A glutamate on a strand of the target, flanked by a second glutamate and an isoleucine, sits near the middle of the binding site. The target is a YgiT-type zinc finger domain-containing protein, or possibly one domain of it, from unclassified Candidatus Altiarchaeales, and the binder is a nanobody. All structures and binding changes here are computed predictions, not laboratory measurements.

Target sequence: MKKCAICGWKVKHKKVDIPALLKNKLLMIREVPADVCCECEEIYYTLEVARKLEAIEDKFMQGTIKPAPLKNAYELPLPA

Starting nanobody: QVQLVESGGRLVQTGGSLRLSCAASGDTSRLYRMGWFRQAPGKEREFVAAINLILGRTYYADSVAGRFTISRDNAKNTVALQMNSLKPEDTAIYYCAARQRYMIPDEGYYWGQGTQVTVSS

Predicted complex (target, then binder):
Amino acid sequence: MKKCAICGWKVKHKKVDIPALLKNKLLMIREVPADVCCECEEIYYTLEVARKLEAIEDKFMQGTIKPAPLKNAYELPLPA
Amino acid sequence: QVQLVESGGRLVQTGGSLRLSCAASGDTSRLYRMGWFRQAPGKEREFVAAINLILGRTYYADSVAGRFTISRDNAKNTVALQMNSLKPEDTAIYYCAARQRYMIPDEGYYWGQGTQVTVSS
Repeated sequence: MKKCAICGWKVKHKKVDIPALLKNKLLMIREVPADVCCECEEIYYTLEVARKLEAIEDKFMQGTIKPAPLKNAYELPLPA
Repeated sequence: QVQLVESGGRLVQTGGSLRLSCAASGDTSRLYRMGWFRQAPGKEREFVAAINLILGRTYYADSVAGRFTISRDNAKNTVALQMNSLKPEDTAIYYCAARQRYMIPDEGYYWGQGTQVTVSS
């Protein structure tokens, strides 16, 4: 696509890393091909890629794929 | 199906402040981004601000950066737009927008009905 469907600005095709929060589990899906708006940074996928992403989420929640642990991720509770 | 309800639009003076709110209801489990767009009479709809609901990153159009702040409210799936230092050129209908993850270009966004903001000189 050449223009963002939301704001009409130019989009660029590139690979992006996509976080998903699935029942309090953080999944990072890396190197996903997408069109990204240069202005509002909305992300668009082809139908094929979108269906693959949905299937990956389903398999992850079912436990049929085991992703690698996410490196350099940290949590910090608010101190009392 | 996601429904968006905006509130807070009204008439304010130049230099004034206003807070808009948007609440999402319905099937909100796949929402990943909420934001605001605006449309002035005779102009195309333009991006104002957005927030990523997963990691909290905020995005602003250059025309509002430093004056507007988008945030999540305490209520589930509610965002606010704090608008400071308002100018007459900020006069527009402000639309709340929400996006589910993994959208393709043919899938629409969810839009509210809009709330009017008028900034008098």

Residues are numbered sequentially along each chain, not by an antibody scheme. The central glutamate is the target's E42, and in the starting model it meets the binder's Y32 and R33 from CDR1 and R99 and Y109 from CDR3. The binder's CDR3 also reaches a target helix carrying L53, E54 and E57. CDR2 lies against the target's P19, L21 and E41, while framework aromatics cover the target's I6 and C40. Each step makes one substitution in the template, meaning the best design so far, and is judged against it.

The first step, R33M in CDR1, is predicted to impair binding. The binder's arginine lies against the target's E42, forms a salt bridge with it and hydrogen-bonds to the backbone of the target's C40 and E41. Methionine is also long and flexible, but it has neither the charge nor the hydrogen-bond donors, which probably explains why the variant cannot be placed reliably on the target. The template keeps R33.

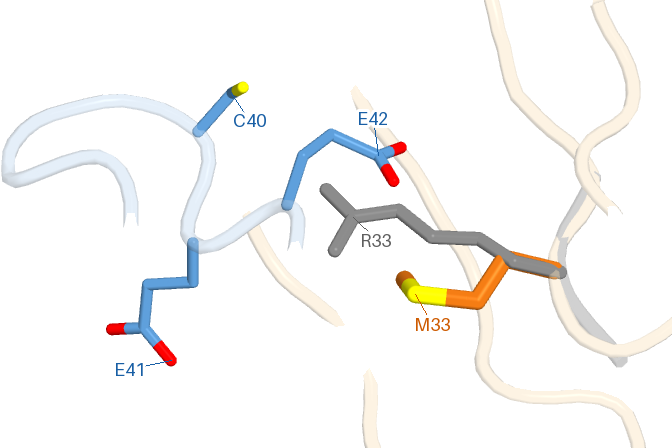
R33M, laid onto the template's pose, beside the target's C40, E41 and E42, with the old side chain in gray, the new one in orange and target residues in blue. These views use one predicted model apiece and draw its polar contacts as dashes; the description keeps to bonds found in a majority of the models.

Y102S, in CDR3, is also expected to impair binding. The tyrosine rests against the target's Y45 and the helix residues L53, E54 and E57, and it hydrogen-bonds to E57. Serine keeps a hydroxyl but gives up the ring and most of the reach. With no dependable model of the new complex, the lost surface is only a likely cause. The tyrosine stays.

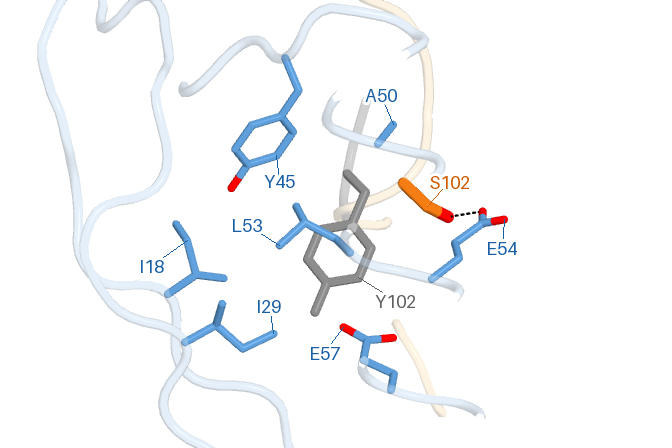
Y102S with the target's Y45, L53, E54 and E57 among the surrounding residues.

Trying Y102R at the same position likewise impairs predicted binding. Arginine is long and could in principle pair with the glutamates of the target's helix, yet no convincing binding mode emerges. A complementary charge appears to be a poor exchange for an aromatic ring beside the target's L53 and Y45, and the substitution is dropped.

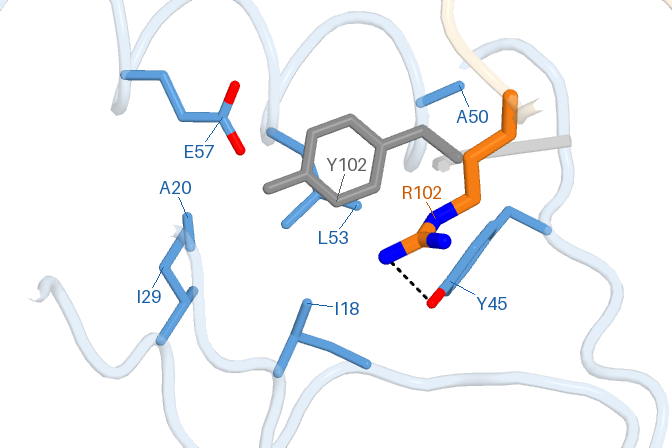
Y102R near the target's Y45, A50, L53 and E57.

With R99K, in CDR3, binding is predicted to be impaired. The binder's R99 lies along the target's E42 and forms a salt bridge with it. Lysine preserves the positive charge, but the variant's position on the target becomes uncertain. This suggests a need for arginine's longer reach or its flat guanidinium group, which can donate hydrogen bonds in several directions. The template is unchanged.

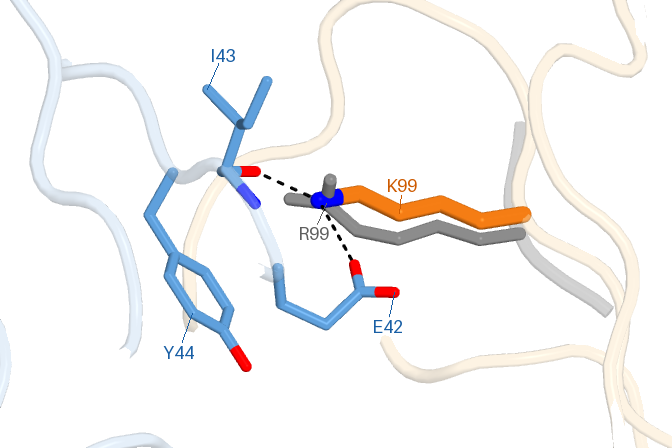
R99K beside the target's E42, I43 and Y44.

The next step, R33H, impairs binding in the prediction and again leaves no trustworthy complex. Histidine can donate a hydrogen bond, unlike methionine, but it is short and mostly uncharged at neutral pH. It probably cannot engage the target's E42 and the backbone of C40 and E41 at once, so the arginine is retained.

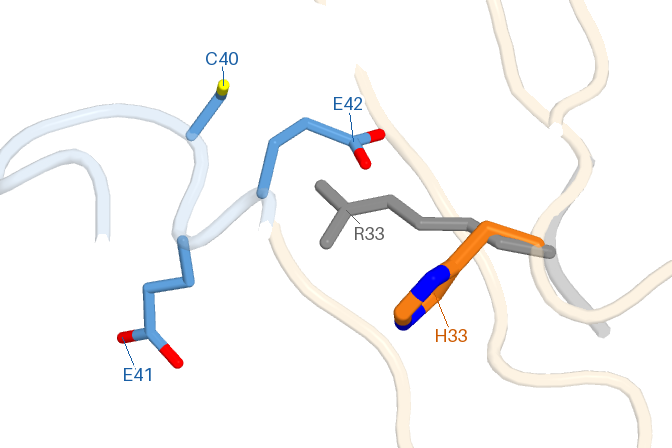
R33H, laid onto the template's pose, with the target's C40, E41 and E42.

I104G, in CDR3, is predicted to improve binding. The isoleucine sits against the target's L47, whereas glycine only grazes the target's Y44 and Y45. Other contacts shift too: the binder's Y109 lets go of the target's E42 and hydrogen-bonds to Y44, and the binder's Y102 loses its contact with the target's Y45. These exchanges do not clearly explain the gain, although removing a branched side chain may let the loop settle more comfortably. The variant becomes the template.

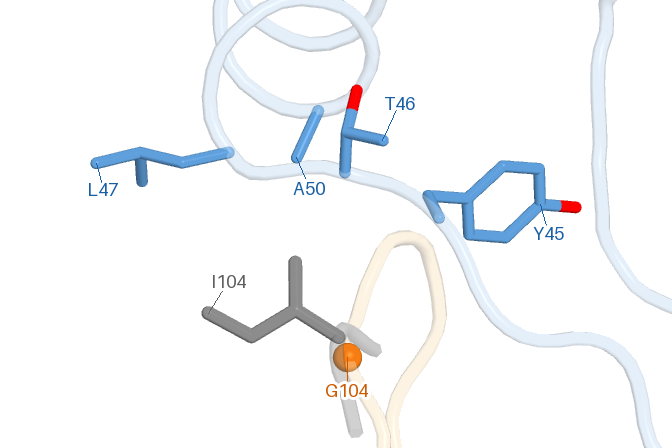
I104G alongside the target's Y45, T46, L47 and A50.

Y59I, in CDR2, further improves predicted binding. Both tyrosine and isoleucine lean against the target's E41, so the contacts offer no clear reason. A more compact side chain may simply fit better against the aliphatic part of that glutamate. I59 joins G104 in the template.

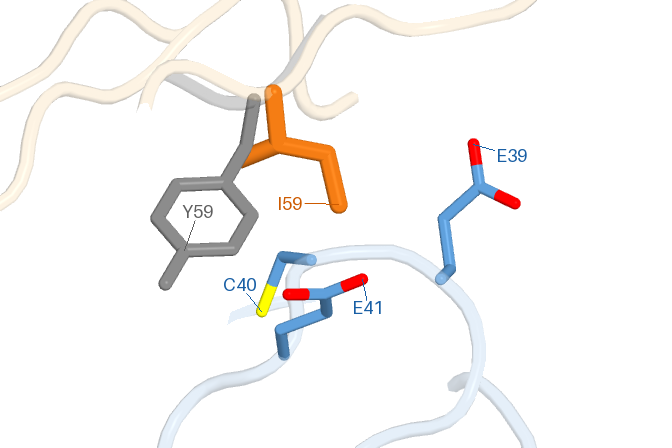
Y59I next to the target's E39, C40 and E41.

Repeated on this template, Y102R is predicted to impair binding severely. The tyrosine now contacts the target's A50 as well as L53, E54 and E57, and it still hydrogen-bonds to E57. With arginine, the complex again cannot be modelled with confidence. The substitutions carried so far evidently do not relieve the need for the tyrosine, which is kept.

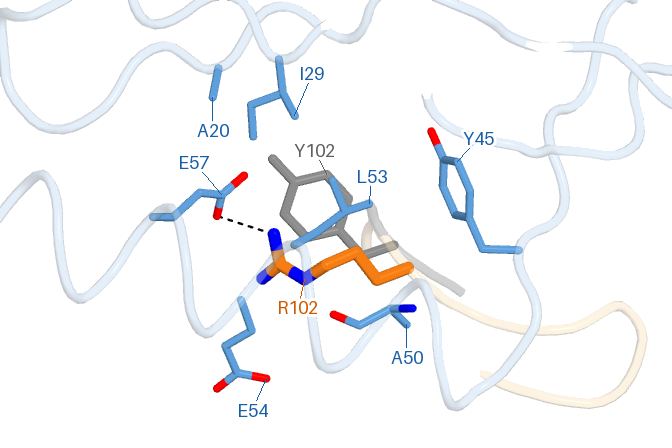
Y102R among the target's A50, L53, E54 and E57 and nearby residues.

L55V, in CDR2, leaves predicted binding essentially unchanged. Leucine touches the target's P19 on a strand, and the shorter valine does the same. Either aliphatic side chain seems sufficient for this nonpolar contact. With nothing gained, the template keeps leucine.

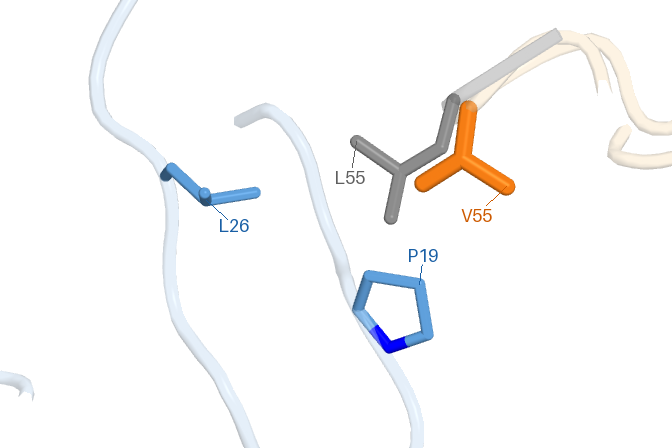
L55V with the target's P19 and L26.

When R99K is tried on the current template, it is expected to impair binding sharply. Besides its salt bridge and close contact with the target's E42, the arginine now lies against the target's Y44 and hydrogen-bonds to the backbone of I43. Lysine's single amino group is unlikely to serve all these partners, and the variant again has no reliable placement. R99 remains.

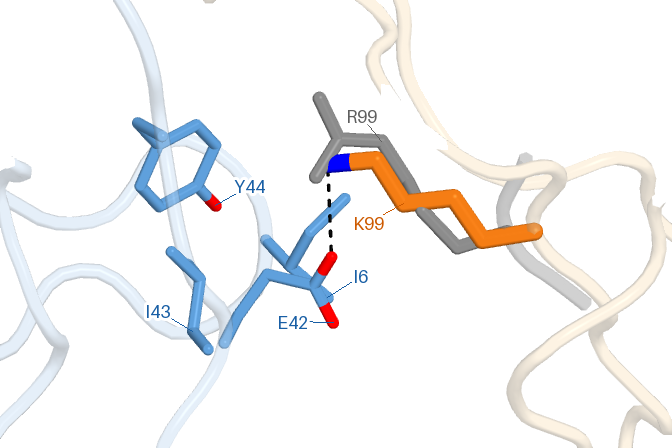
R99K surrounded by the target's I6, E42, I43 and Y44.

Reversing a charge in CDR2 with R57E makes little difference to predicted binding. The binder's arginine forms a salt bridge with the target's E41, while the glutamate makes no lasting contact with the target. A salt bridge that can stay exposed to water often contributes little, and that may be the case here. The substitution is not carried forward.

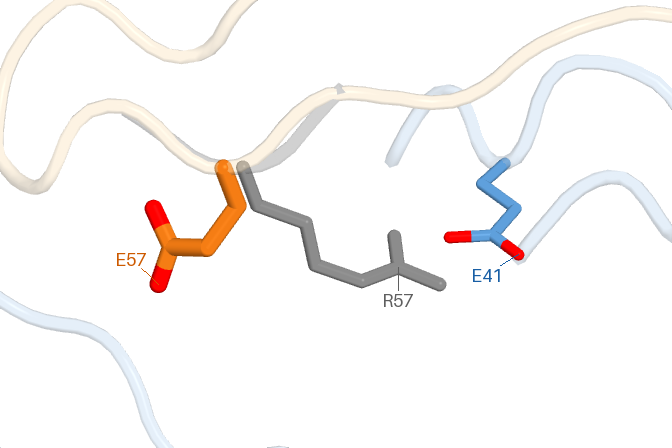
R57E near the target's E41.

Predicted binding also holds steady with I54V in CDR2. The binder's isoleucine covers the target's P19, A20 and L21, and valine, one methyl group smaller, keeps P19 and A20 but loses L21. That outer contact appears dispensable, though giving it up brings no advantage. The template retains isoleucine.

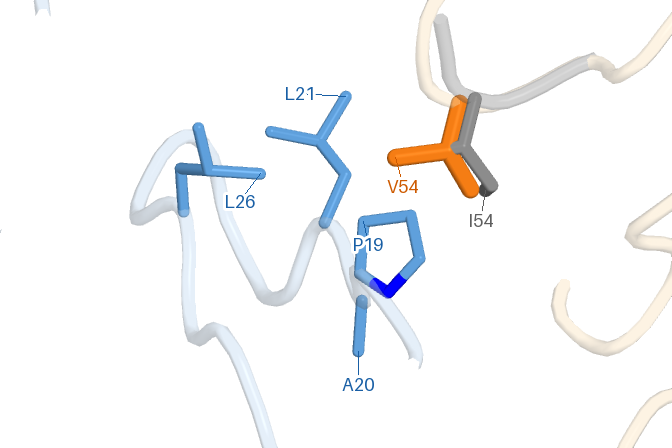
I54V against the target's P19, A20, L21 and L26.

R57S is predicted neither to improve nor to impair binding. The small, neutral serine gives up the salt bridge to the target's E41 and finds no steady partner in its place. As with glutamate, the result suggests that the interface does not depend on this bridge. The template stays as it is.

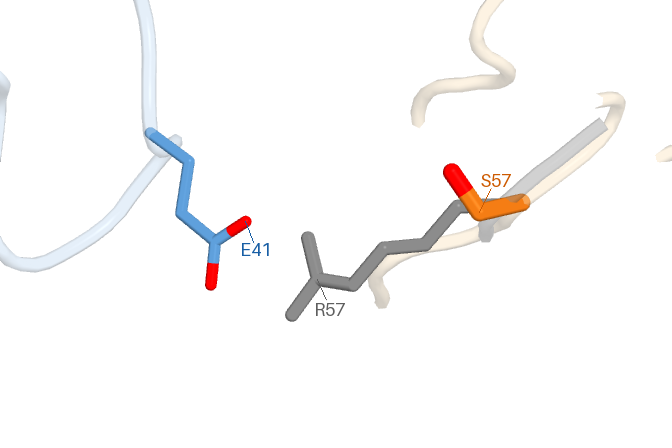
R57S beside the target's E41.

R57Q, too, has no appreciable effect on predicted binding. Glutamine is longer than serine and could hydrogen-bond to the target's E41, but it makes no persistent contact. Positive, negative and neutral polar side chains thus fare alike at this binder position, and arginine stays by default.

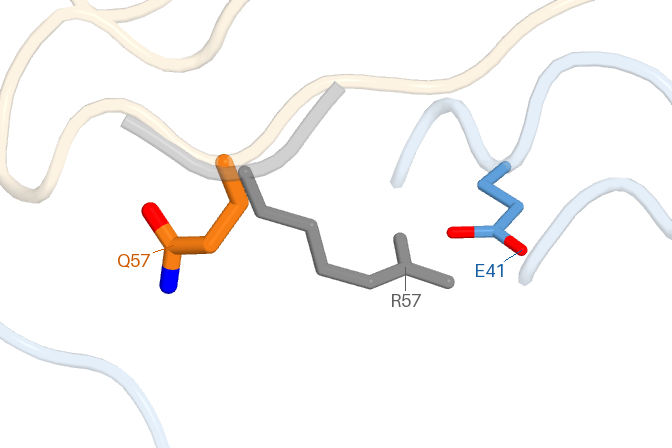
R57Q with the target's E41.

The step to Y102N is predicted to impair binding greatly. Asparagine offers hydrogen-bonding groups, but it lacks the broad face that tyrosine lays across the target's A50, L53, E54 and E57, and the modelled complex becomes unreliable. Serine, arginine and asparagine all lack the aromatic ring, which points to that ring, perhaps together with its well-placed hydroxyl, as the important feature. Y102 is kept.

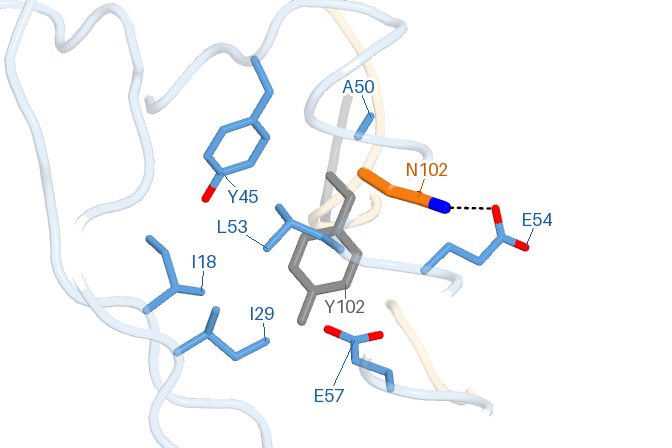
Y102N facing the target's Y45, A50, L53, E54 and E57.

One position along CDR3, M103R improves binding in the prediction. The methionine contributes through a backbone-to-backbone hydrogen bond with the target's Y45. Arginine preserves that bond and adds a salt bridge to E54 on the target's helix. The gain plausibly comes from giving an underused side chain an acidic partner while the backbone keeps its role. R103 enters the template alongside I59 and G104.

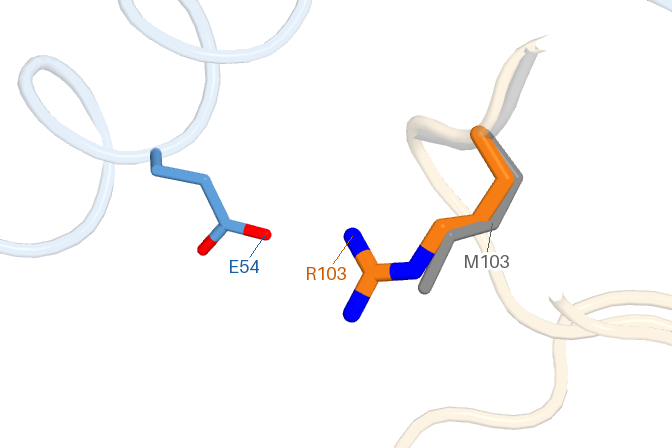
R103, introduced by M103R, with the target's E54.

R99H is predicted to impair binding heavily. Histidine still touches and hydrogen-bonds to the target's E42, but the salt bridge, the contact with Y44 and the hydrogen bond to the I43 backbone all disappear. Elsewhere, the binder's Y32 loses its own bond to the target's I43 backbone, and the binder's I54 and L55 lose contact with the target's A20 and L26, respectively. Together with the lysine results, this suggests that arginine's combination of charge, reach and shape helps seat the neighboring loops. The template keeps R99.

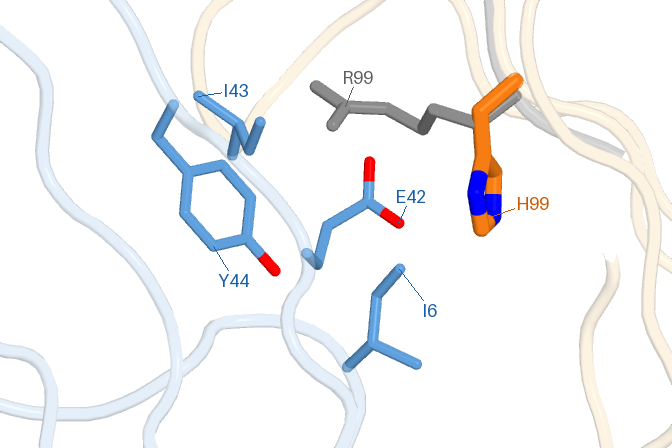
R99H amid the target's I6, E42, I43 and Y44.

With P105L, in CDR3, the prediction is for impaired binding. Proline nestles against the target's M1 and Y44, while leucine keeps Y44 and trades M1 for A5. The binder's Y32 also loses its hydrogen bond to the target's I43 backbone. Proline's compact ring restrains the backbone, so a bulkier, more flexible residue may disturb the way the loop sits. The proline stays.

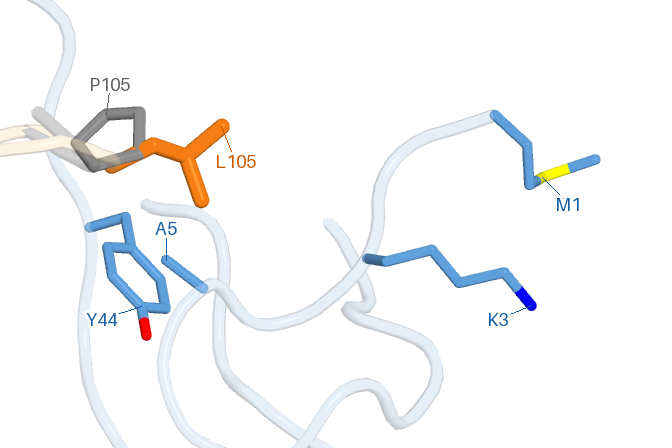
P105L near the target's M1, K3, A5 and Y44.

Q100N, also in CDR3, leaves predicted binding about where it is. Neither glutamine nor the shorter asparagine makes a steady contact with the target, so there is probably little to gain or lose at the interface. The substitution is not adopted.

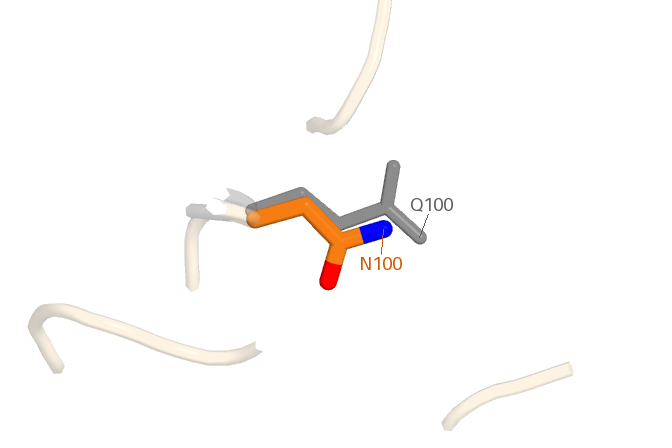
Q100N, with no target residue close enough to be drawn.

The best design overall carries Y59I, M103R and I104G. It is predicted to bind far better than the starting nanobody, and its interface is modelled with confidence.

Final nanobody: QVQLVESGGRLVQTGGSLRLSCAASGDTSRLYRMGWFRQAPGKEREFVAAINLILGRTIYADSVAGRFTISRDNAKNTVALQMNSLKPEDTAIYYCAARQRYRGPDEGYYWGQGTQVTVSS

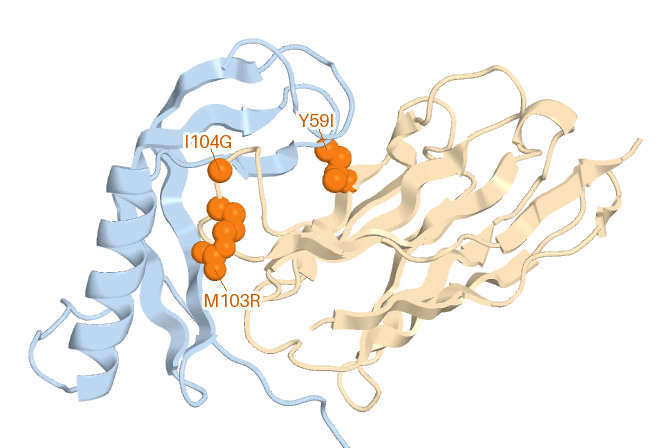
The whole final complex, with the target in pale blue, the binder in pale orange and the side chains that differ from the start as orange spheres.

For this target, the predictions favor arginines at binder positions 33 and 99, where they pair with the target's E42 and hydrogen-bond to the backbone on either side of it. They also favor tyrosine at binder position 102, lying against L53, E54 and E57 of the target's helix. Around these anchors, they prefer an arginine at 103 that reaches the target's E54, glycine at 104, proline at 105 beside the target's M1 and Y44, and isoleucine over tyrosine at 59. The framework aromatics over the target's I6 and C40 persist in the final model, though their importance is untested.

The models are more tolerant at other binder positions: valine serves at 54 or 55 against the target's P19, several polar side chains serve at 57, and asparagine serves at 100. What they disfavor is replacing R33 with methionine or histidine, R99 with lysine or histidine, Y102 with a small polar or basic residue, or P105 with leucine. Although the site is acidic, positive charge alone is not enough in these predictions, which favor it where the side chain also has the reach and shape to fit its partners.